# Designing a minibinder against a bacterial HigA family antidote protein

This site posed a problem of mixed chemistry. A loop carrying a tryptophan among charged residues lay next to helices that offered both acidic and hydrophobic side chains, so a binder had to cover greasy surfaces while supplying partners for the charges beside them.

The target was a HigA family addiction module antidote protein from bacteria: MYGDIVREQGTGATVPQSKTKKGSLKRDWISPPGHTIADMLEERNWTQAQLADRLGVSRKHVSELVTGKAAISEANAIKLARVLGSTVGFWLKREACYRSALADLNTI

The starting design was a helical minibinder of 72 residues: SNLTFEEFKKLIEKFNPKIKELVKKGNLKEIDKFLLKELGSEKQVRRFSRYFTGLVDPELAKEVIKLQLKNQ

This is the structural model for those sequences.
Amino acid sequence: MYGDIVREQGTGATVPQSKTKKGSLKRDWISPPGHTIADMLEERNWTQAQLADRLGVSRKHVSELVTGKAAISEANAIKLARVLGSTVGFWLKREACYRSALADLNTI
Amino acid sequence: SNLTFEEFKKLIEKFNPKIKELVKKGNLKEIDKFLLKELGSEKQVRRFSRYFTGLVDPELAKEVIKLQLKNQ
Repeated sequence: MYGDIVREQGTGATVPQSKTKKGSLKRDWISPPGHTIADMLEERNWTQAQLADRLGVSRKHVSELVTGKAAISEANAIKLARVLGSTVGFWLKREACYRSALADLNTI
Repeated sequence: SNLTFEEFKKLIEKFNPKIKELVKKGNLKEIDKFLLKELGSEKQVRRFSRYFTGLVDPELAKEVIKLQLKNQ
């Protein structure tokens, strides 16, 4: 669960080691596709509620997609491509790359 | 000005040959330095990298992921 979508995480007792400290340049080649959804919302100045309305799904479902709790299904990839102007292949490749990277981490 | 998906797609196509070269060298710091120079901020470097693996051919995507895993 990322803190930028959880408005009430600021009590100190609820945020263990969720954020990395500054100190190094980071590229982010291993991330859930939901982080890219968040990037695209920022580009458009949209809320998750607005995305939910355009996708025809619940706000909770959008939150789960953004945090990576829900995987990107083919059905959602089609909707995301239509609404956000990307391609179905982009979303499916992002999901596959992420799942493959997770599998590799678990075998080590 | 935030860069859009289409603008990142164009940048990824432009930088693809240089990124392939740097990946072959296996040095993440050189890749980070190149991207920071070209993109101007850590935020844009992270966004570029998140778009990158969904847009490049599968072999290059696997190579950059493998390189990141190796250097954890």

All structures and outcomes described here were computed, and none was confirmed by experiment. Each variant was built on the current lead, initially the starting design, and compared with it. Mutations always refer to the binder.

## Target W29 and the neighboring acidic residues

Q68L changed a glutamine in binder helix 4 that lay against target W29 and I30 and hydrogen bonded to the backbone of W29. Predicted binding was unchanged, and the starting design remained the lead. Leucine kept only the contact with W29, while new contacts appeared elsewhere, including binder F48 with target W29 and binder T53 with target C97. These may have offset the lost hydrogen bond.

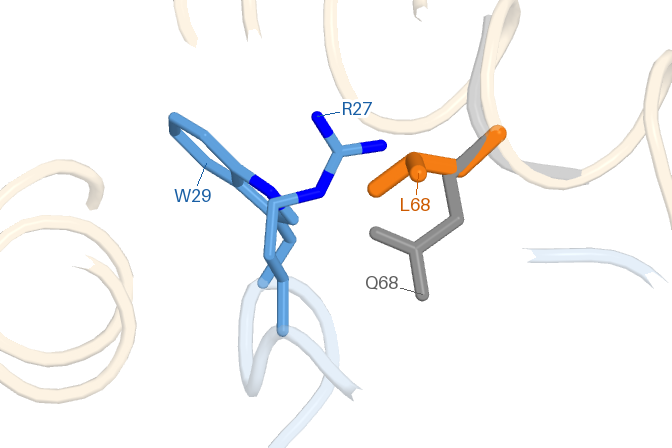
Q68L near target R27 and W29, with the old binder laid onto the new pose, the old side chain in gray, the new one in orange and target residues in blue. Throughout, dashed lines are the polar contacts of just the one model drawn; the text counts only contacts that most of the models share.

In helix 3, T53I replaced a threonine that rested on target W29. The variant was predicted to bind more tightly and became the current lead. Isoleucine kept W29 and also reached target R94 and C97. It branches at the same carbon as threonine but is longer and wholly nonpolar, so it probably filled this space better. Elsewhere, binder Q68 gained a hydrogen bond to the backbone of target R27, and binder S49 lost its bond to the backbone of target D28.

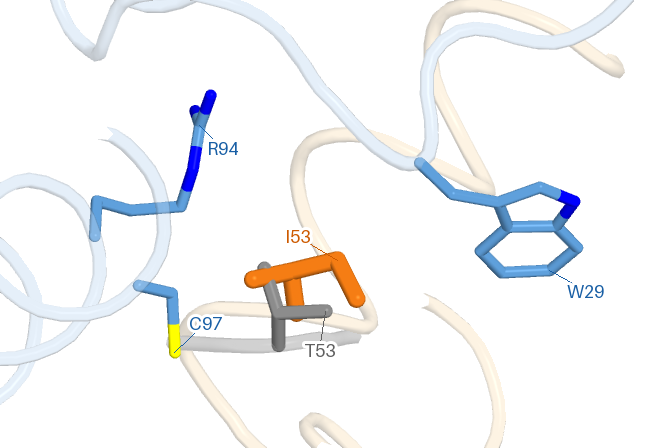
T53I with target W29, R94 and C97.

R50W exchanged a helix 3 arginine that formed salt bridges with target D28 and D39 and touched target S31 and H35. Its backbone also hydrogen bonded to target R94. Predicted binding was weaker, and the mutation was dropped. Tryptophan lay against target V15, H35, D39 and R94, hydrogen bonded to S31 and kept the backbone bond, but it could not form salt bridges. Binder R47 picked up one with D39, whereas binder R46 and S49 lost contact with D28. The added packing apparently could not replace a positive charge that served both aspartates.

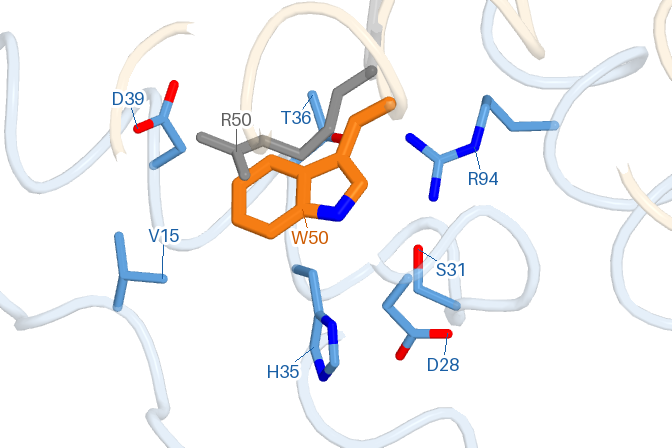
R50W with target V15, D28, S31, H35, T36, D39 and R94.

I53F put an aromatic ring in place of the isoleucine that contacted target W29, R94 and C97. This was predicted to be damaging, so the lead kept I53. Phenylalanine retained W29 and C97 but not R94, and binder R46, S49 and R50 all lost their packing against target D28. The ring may have been too bulky to let helix 3 sit as before. Taken with the threonine result, this suggested a space suited to a medium-sized hydrophobic side chain.

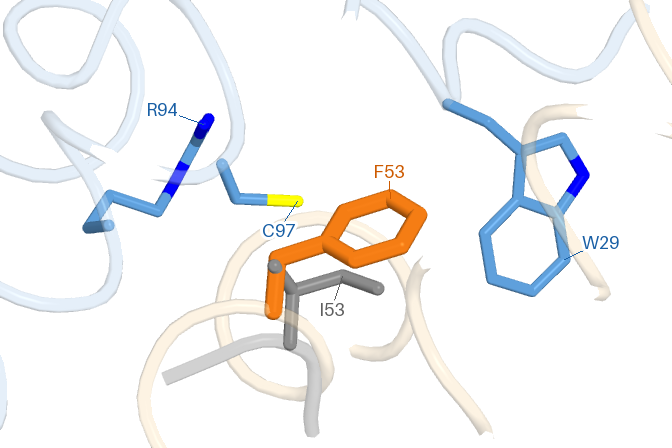
I53F with target W29, R94 and C97.

## The target loop from L25 to I30

L69I swapped a helix 4 leucine, which touched target I30 and L105, for its isomer. Predicted binding was improved, and the mutation joined T53I in the lead. Isoleucine touched the same target residues, while binder R46 lost contact with target D28 and binder Q68 lost its bond to the backbone of target R27. The contacts did not explain the gain, although moving the branch nearer the backbone may have given a closer fit.

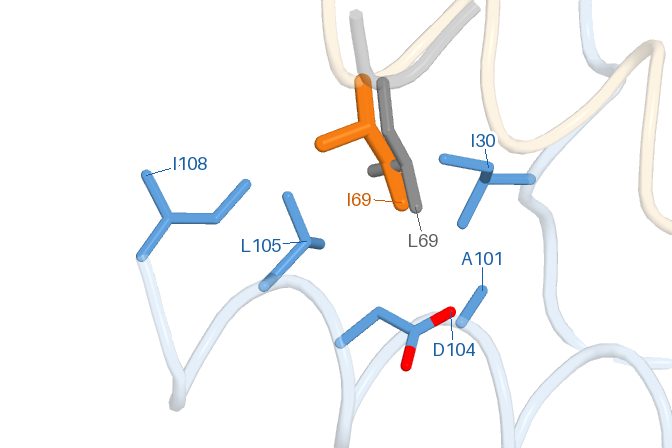
L69I with target I30, A101, D104, L105 and I108.

S49Q lengthened a helix 3 serine that sat against target D28 and W29. With this change predicted binding was stronger, and the current lead became T53I+L69I+S49Q. Glutamine extended the contact to target R27 and restored the hydrogen bond to the backbone of D28 that had disappeared with T53I. Binder D32 and E42 also came to touch target L25, and binder R46 returned to D28. A loop exposes backbone groups that a helix would pair internally, and the longer amide side chain probably reached them more easily than serine could.

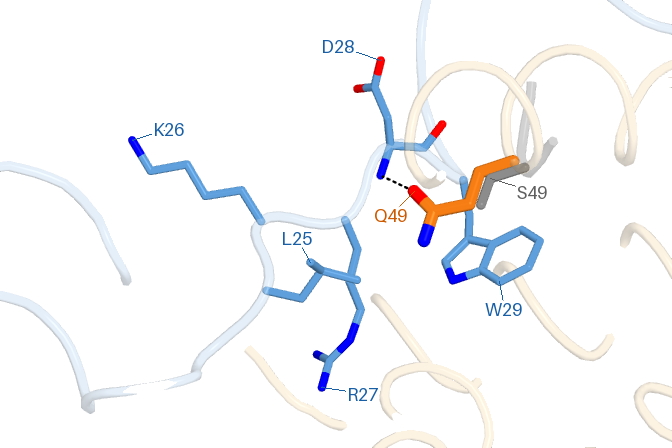
S49Q with target L25, K26, R27, D28 and W29.

In helix 2, L28W enlarged a leucine that lay against target R27. The variant was predicted to bind more weakly and was not carried forward. Tryptophan still touched only R27. An indole ring can stack favorably on an arginine, but here the extra bulk brought no new partner. It may have fitted awkwardly beside the loop, though the contacts revealed no clear cause.

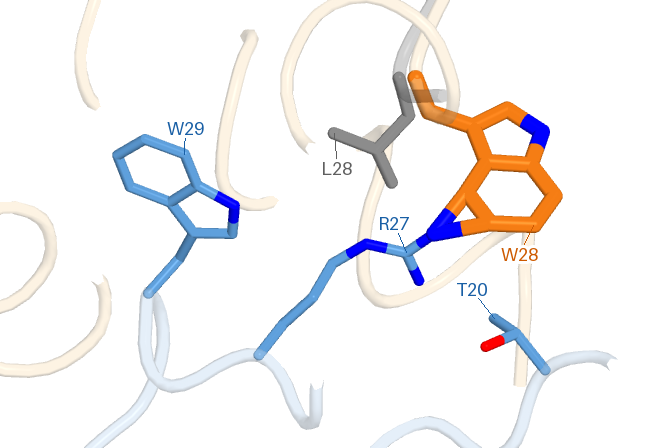
L28W with target T20, R27 and W29.

## Binder helices 1, 3 and 4 and the target face around F90

K70A shortened a helix 4 lysine that had no lasting contact with the target. Predicted binding stayed about the same, and the lead kept its lysine. Alanine made no stable contact either, consistent with a position that lay outside the interface despite following I69 in the sequence.

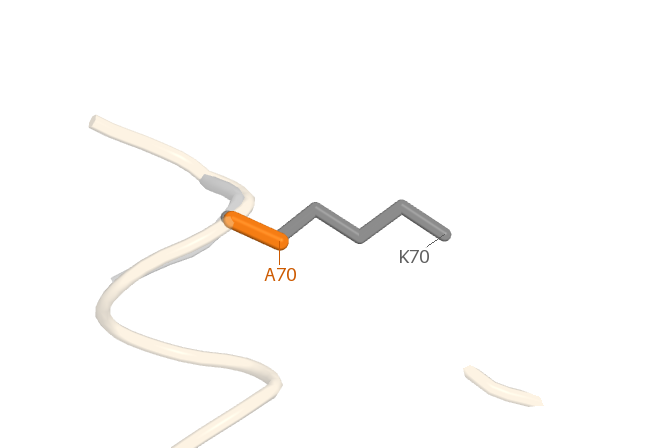
K70A with the old binder laid onto the new pose and no target residue near enough to be drawn.

P58E replaced a helix 4 proline that only grazed target K93. The change was predicted to be tolerated but was not adopted. Glutamate could in principle have paired with that lysine, yet it settled into no contact with the target. Placing an opposite charge nearby was apparently not enough to make a salt bridge.

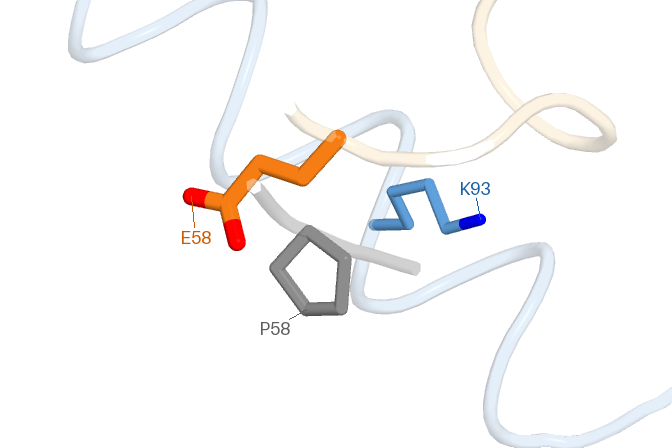
P58E with target K93.

L55E introduced a charge where a helix 3 leucine had rested on target F90. It left predicted binding, and the lead, unchanged. Glutamate still lay against F90. Its methylene groups may have supplied enough nonpolar surface while the carboxylate stayed exposed to solvent.

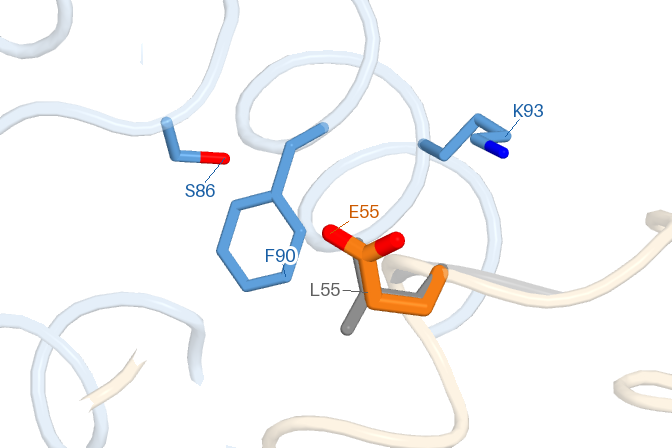
L55E with target S86, F90 and K93.

F5M altered a helix 1 phenylalanine that contacted target M40, S86 and F90 and hydrogen bonded through its backbone to target E43. The variant was predicted to bind about as tightly as the lead, which kept F5. Methionine lost F90 but preserved the other interactions, and binder I65 shifted from target A101 to C97. The contact between the aromatic rings therefore seemed dispensable.

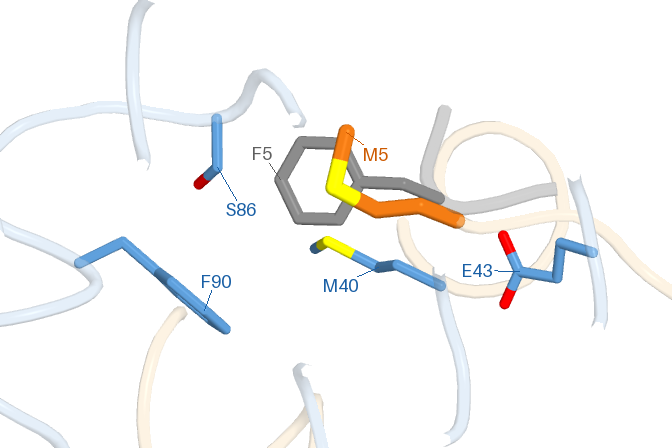
F5M with target M40, E43, S86 and F90.

Also in helix 1, L11D replaced a leucine with no persistent target contact. Predicted binding was essentially unaffected, and the mutation was set aside. Aspartate likewise stayed clear of the target, and binder Q49 lost its packing against target D28 without evident cost. The result said little about folding stability, which can suffer when aspartate replaces leucine in a helix.

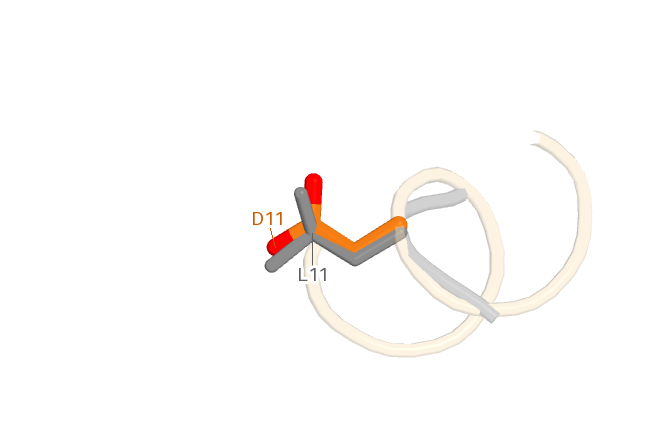
L11D, with no target residue near enough to be drawn.

## The target's C-terminal helix and the stretch around L25

I65W placed a large aromatic side chain in helix 4, where isoleucine had touched target W29, I30 and A101. This was predicted to be tolerated, with no advantage, and I65 stayed. Tryptophan kept those partners and added target S100 and D104. Salt bridges also appeared between binder R46 and target D28, and between binder K66 and target D104. The position evidently had room, but the contacts did not explain why a broader interface brought no predicted gain.

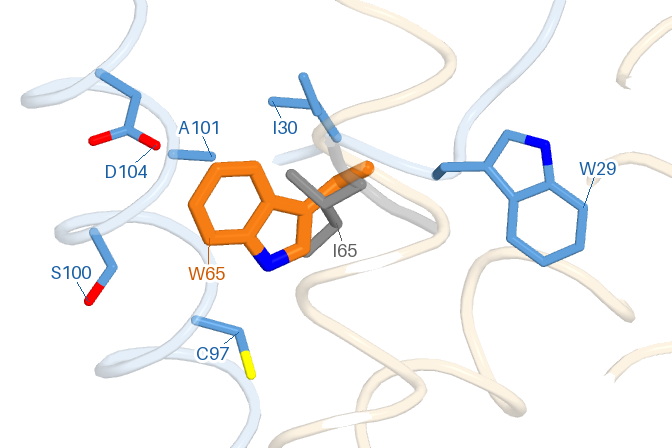
I65W with target W29, I30, C97, S100, A101 and D104.

E42Y replaced the binder's helix 3 glutamate that lay against target L25. Predicted binding was much as before, so the lead did not change. Tyrosine kept L25 and added target S24. Since an acid and an aromatic residue served similarly, this contact probably depended little on side-chain chemistry.

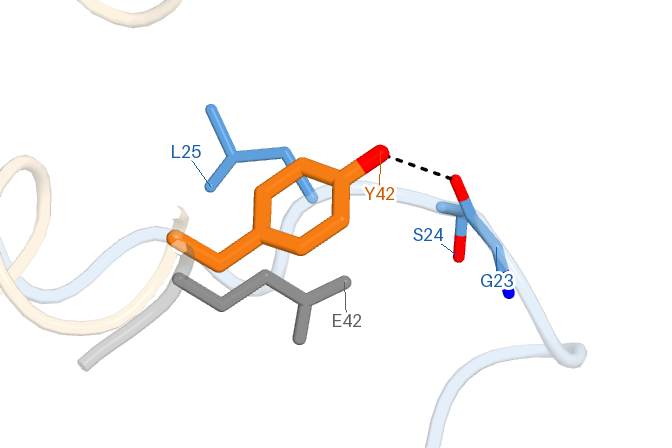
E42Y with target G23, S24 and L25.

## The surfaces at target F90 and R27

F5T put a small polar residue in place of the helix 1 phenylalanine that covered target M40, S86 and F90 and bonded through its backbone to target E43. Predicted binding was again unchanged, and the lead retained F5. Threonine gave up all that packing but kept the backbone bond and added a side-chain hydrogen bond to E43. Binder Y51 lost its own bond to E43, and binder R47 moved its packing from E43 to target D39. The backbone bond was common to phenylalanine, methionine and threonine, and may have mattered more than the side chain.

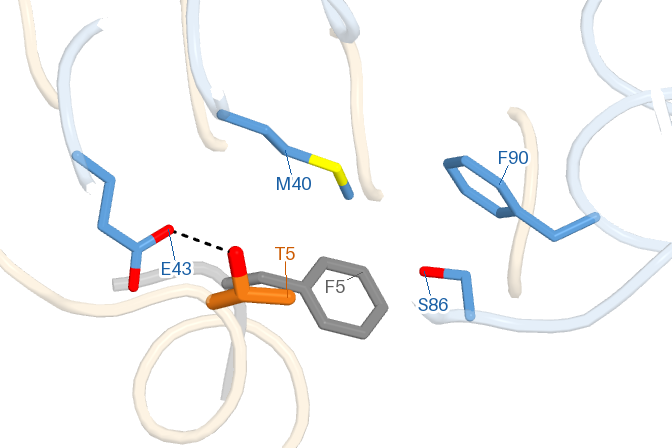
F5T with target M40, E43, S86 and F90.

L55V shortened the helix 3 leucine that contacted target F90. The mutation was predicted to be neutral and was not kept. Valine still reached F90. As with glutamate, the result suggested that this contact made few demands on size or polarity.

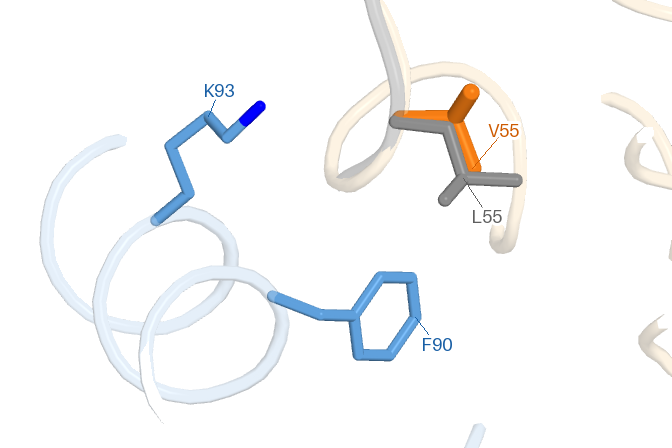
L55V with target F90 and K93.

K29T changed a lysine in binder helix 2 that only brushed target R27. Predicted binding held steady, and the lead kept K29. Threonine made similarly faint contact. Removing a positive charge near an arginine might have relieved repulsion, but the side chains probably interacted too little for it to matter.

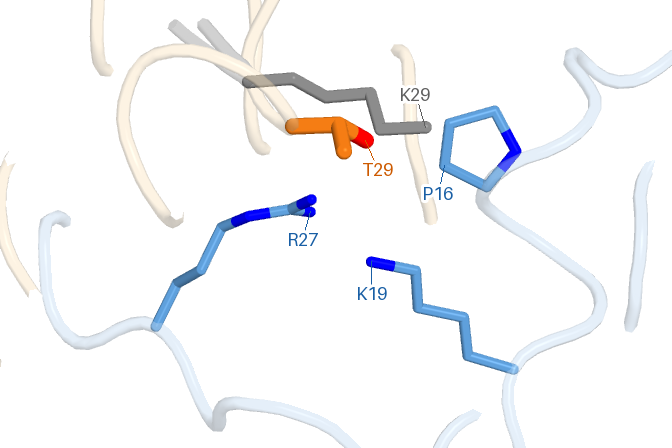
K29T with target P16, K19 and R27.

## The resulting design

The best design overall was T53I+L69I+S49Q. Its predicted binding was far stronger than that of the starting design, and its interface was modelled with confidence.

Its sequence was: SNLTFEEFKKLIEKFNPKIKELVKKGNLKEIDKFLLKELGSEKQVRRFQRYFIGLVDPELAKEVIKLQIKNQ

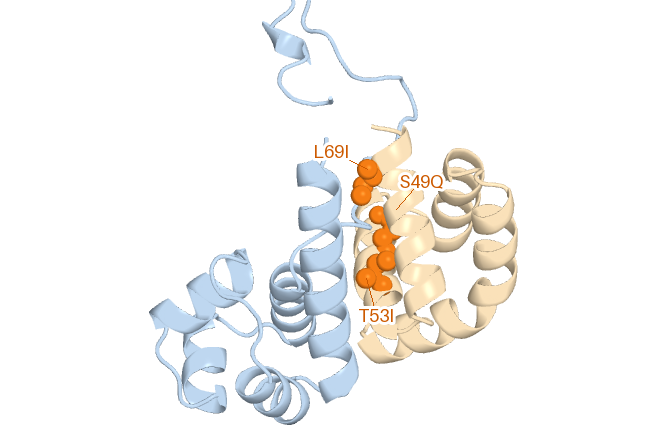
The whole final complex, with the target in pale blue, the binder in pale orange and the side chains that differ from the start as orange spheres.

## What this target wants from a binder

The predictions favored a close fit around the target loop from R27 to I30. At binder position 53, between target W29, R94 and C97, they preferred isoleucine to both the smaller threonine and the larger phenylalanine. At position 69, against target I30 and L105, they preferred isoleucine to leucine. Position 49 did better with glutamine, a polar side chain long enough to bond to the backbone of target D28, and position 50 with arginine, whose charge paired with target D28 and D39.

Other binder residues supported the modelled interface but were never varied, so their importance remained untested. I31, L35, F52 and V64 helped enclose target W29, and Y51 lay on target T36, M40 and F90. Salt bridges joined binder D32, K43 and R47 to target R27, E42 and E43, respectively.

Binder positions 5, 42, 55, 65 and 68 touched the target yet accepted the substitutions tried without a predicted gain or loss, as did the more peripheral positions 11, 29, 58 and 70. The changes to avoid, according to the predictions, were large aromatic residues at positions 28, 50 and 53, including trading the charge at 50 for more packing. They favored well-fitted aliphatic side chains and polar groups that reached a partner over added bulk.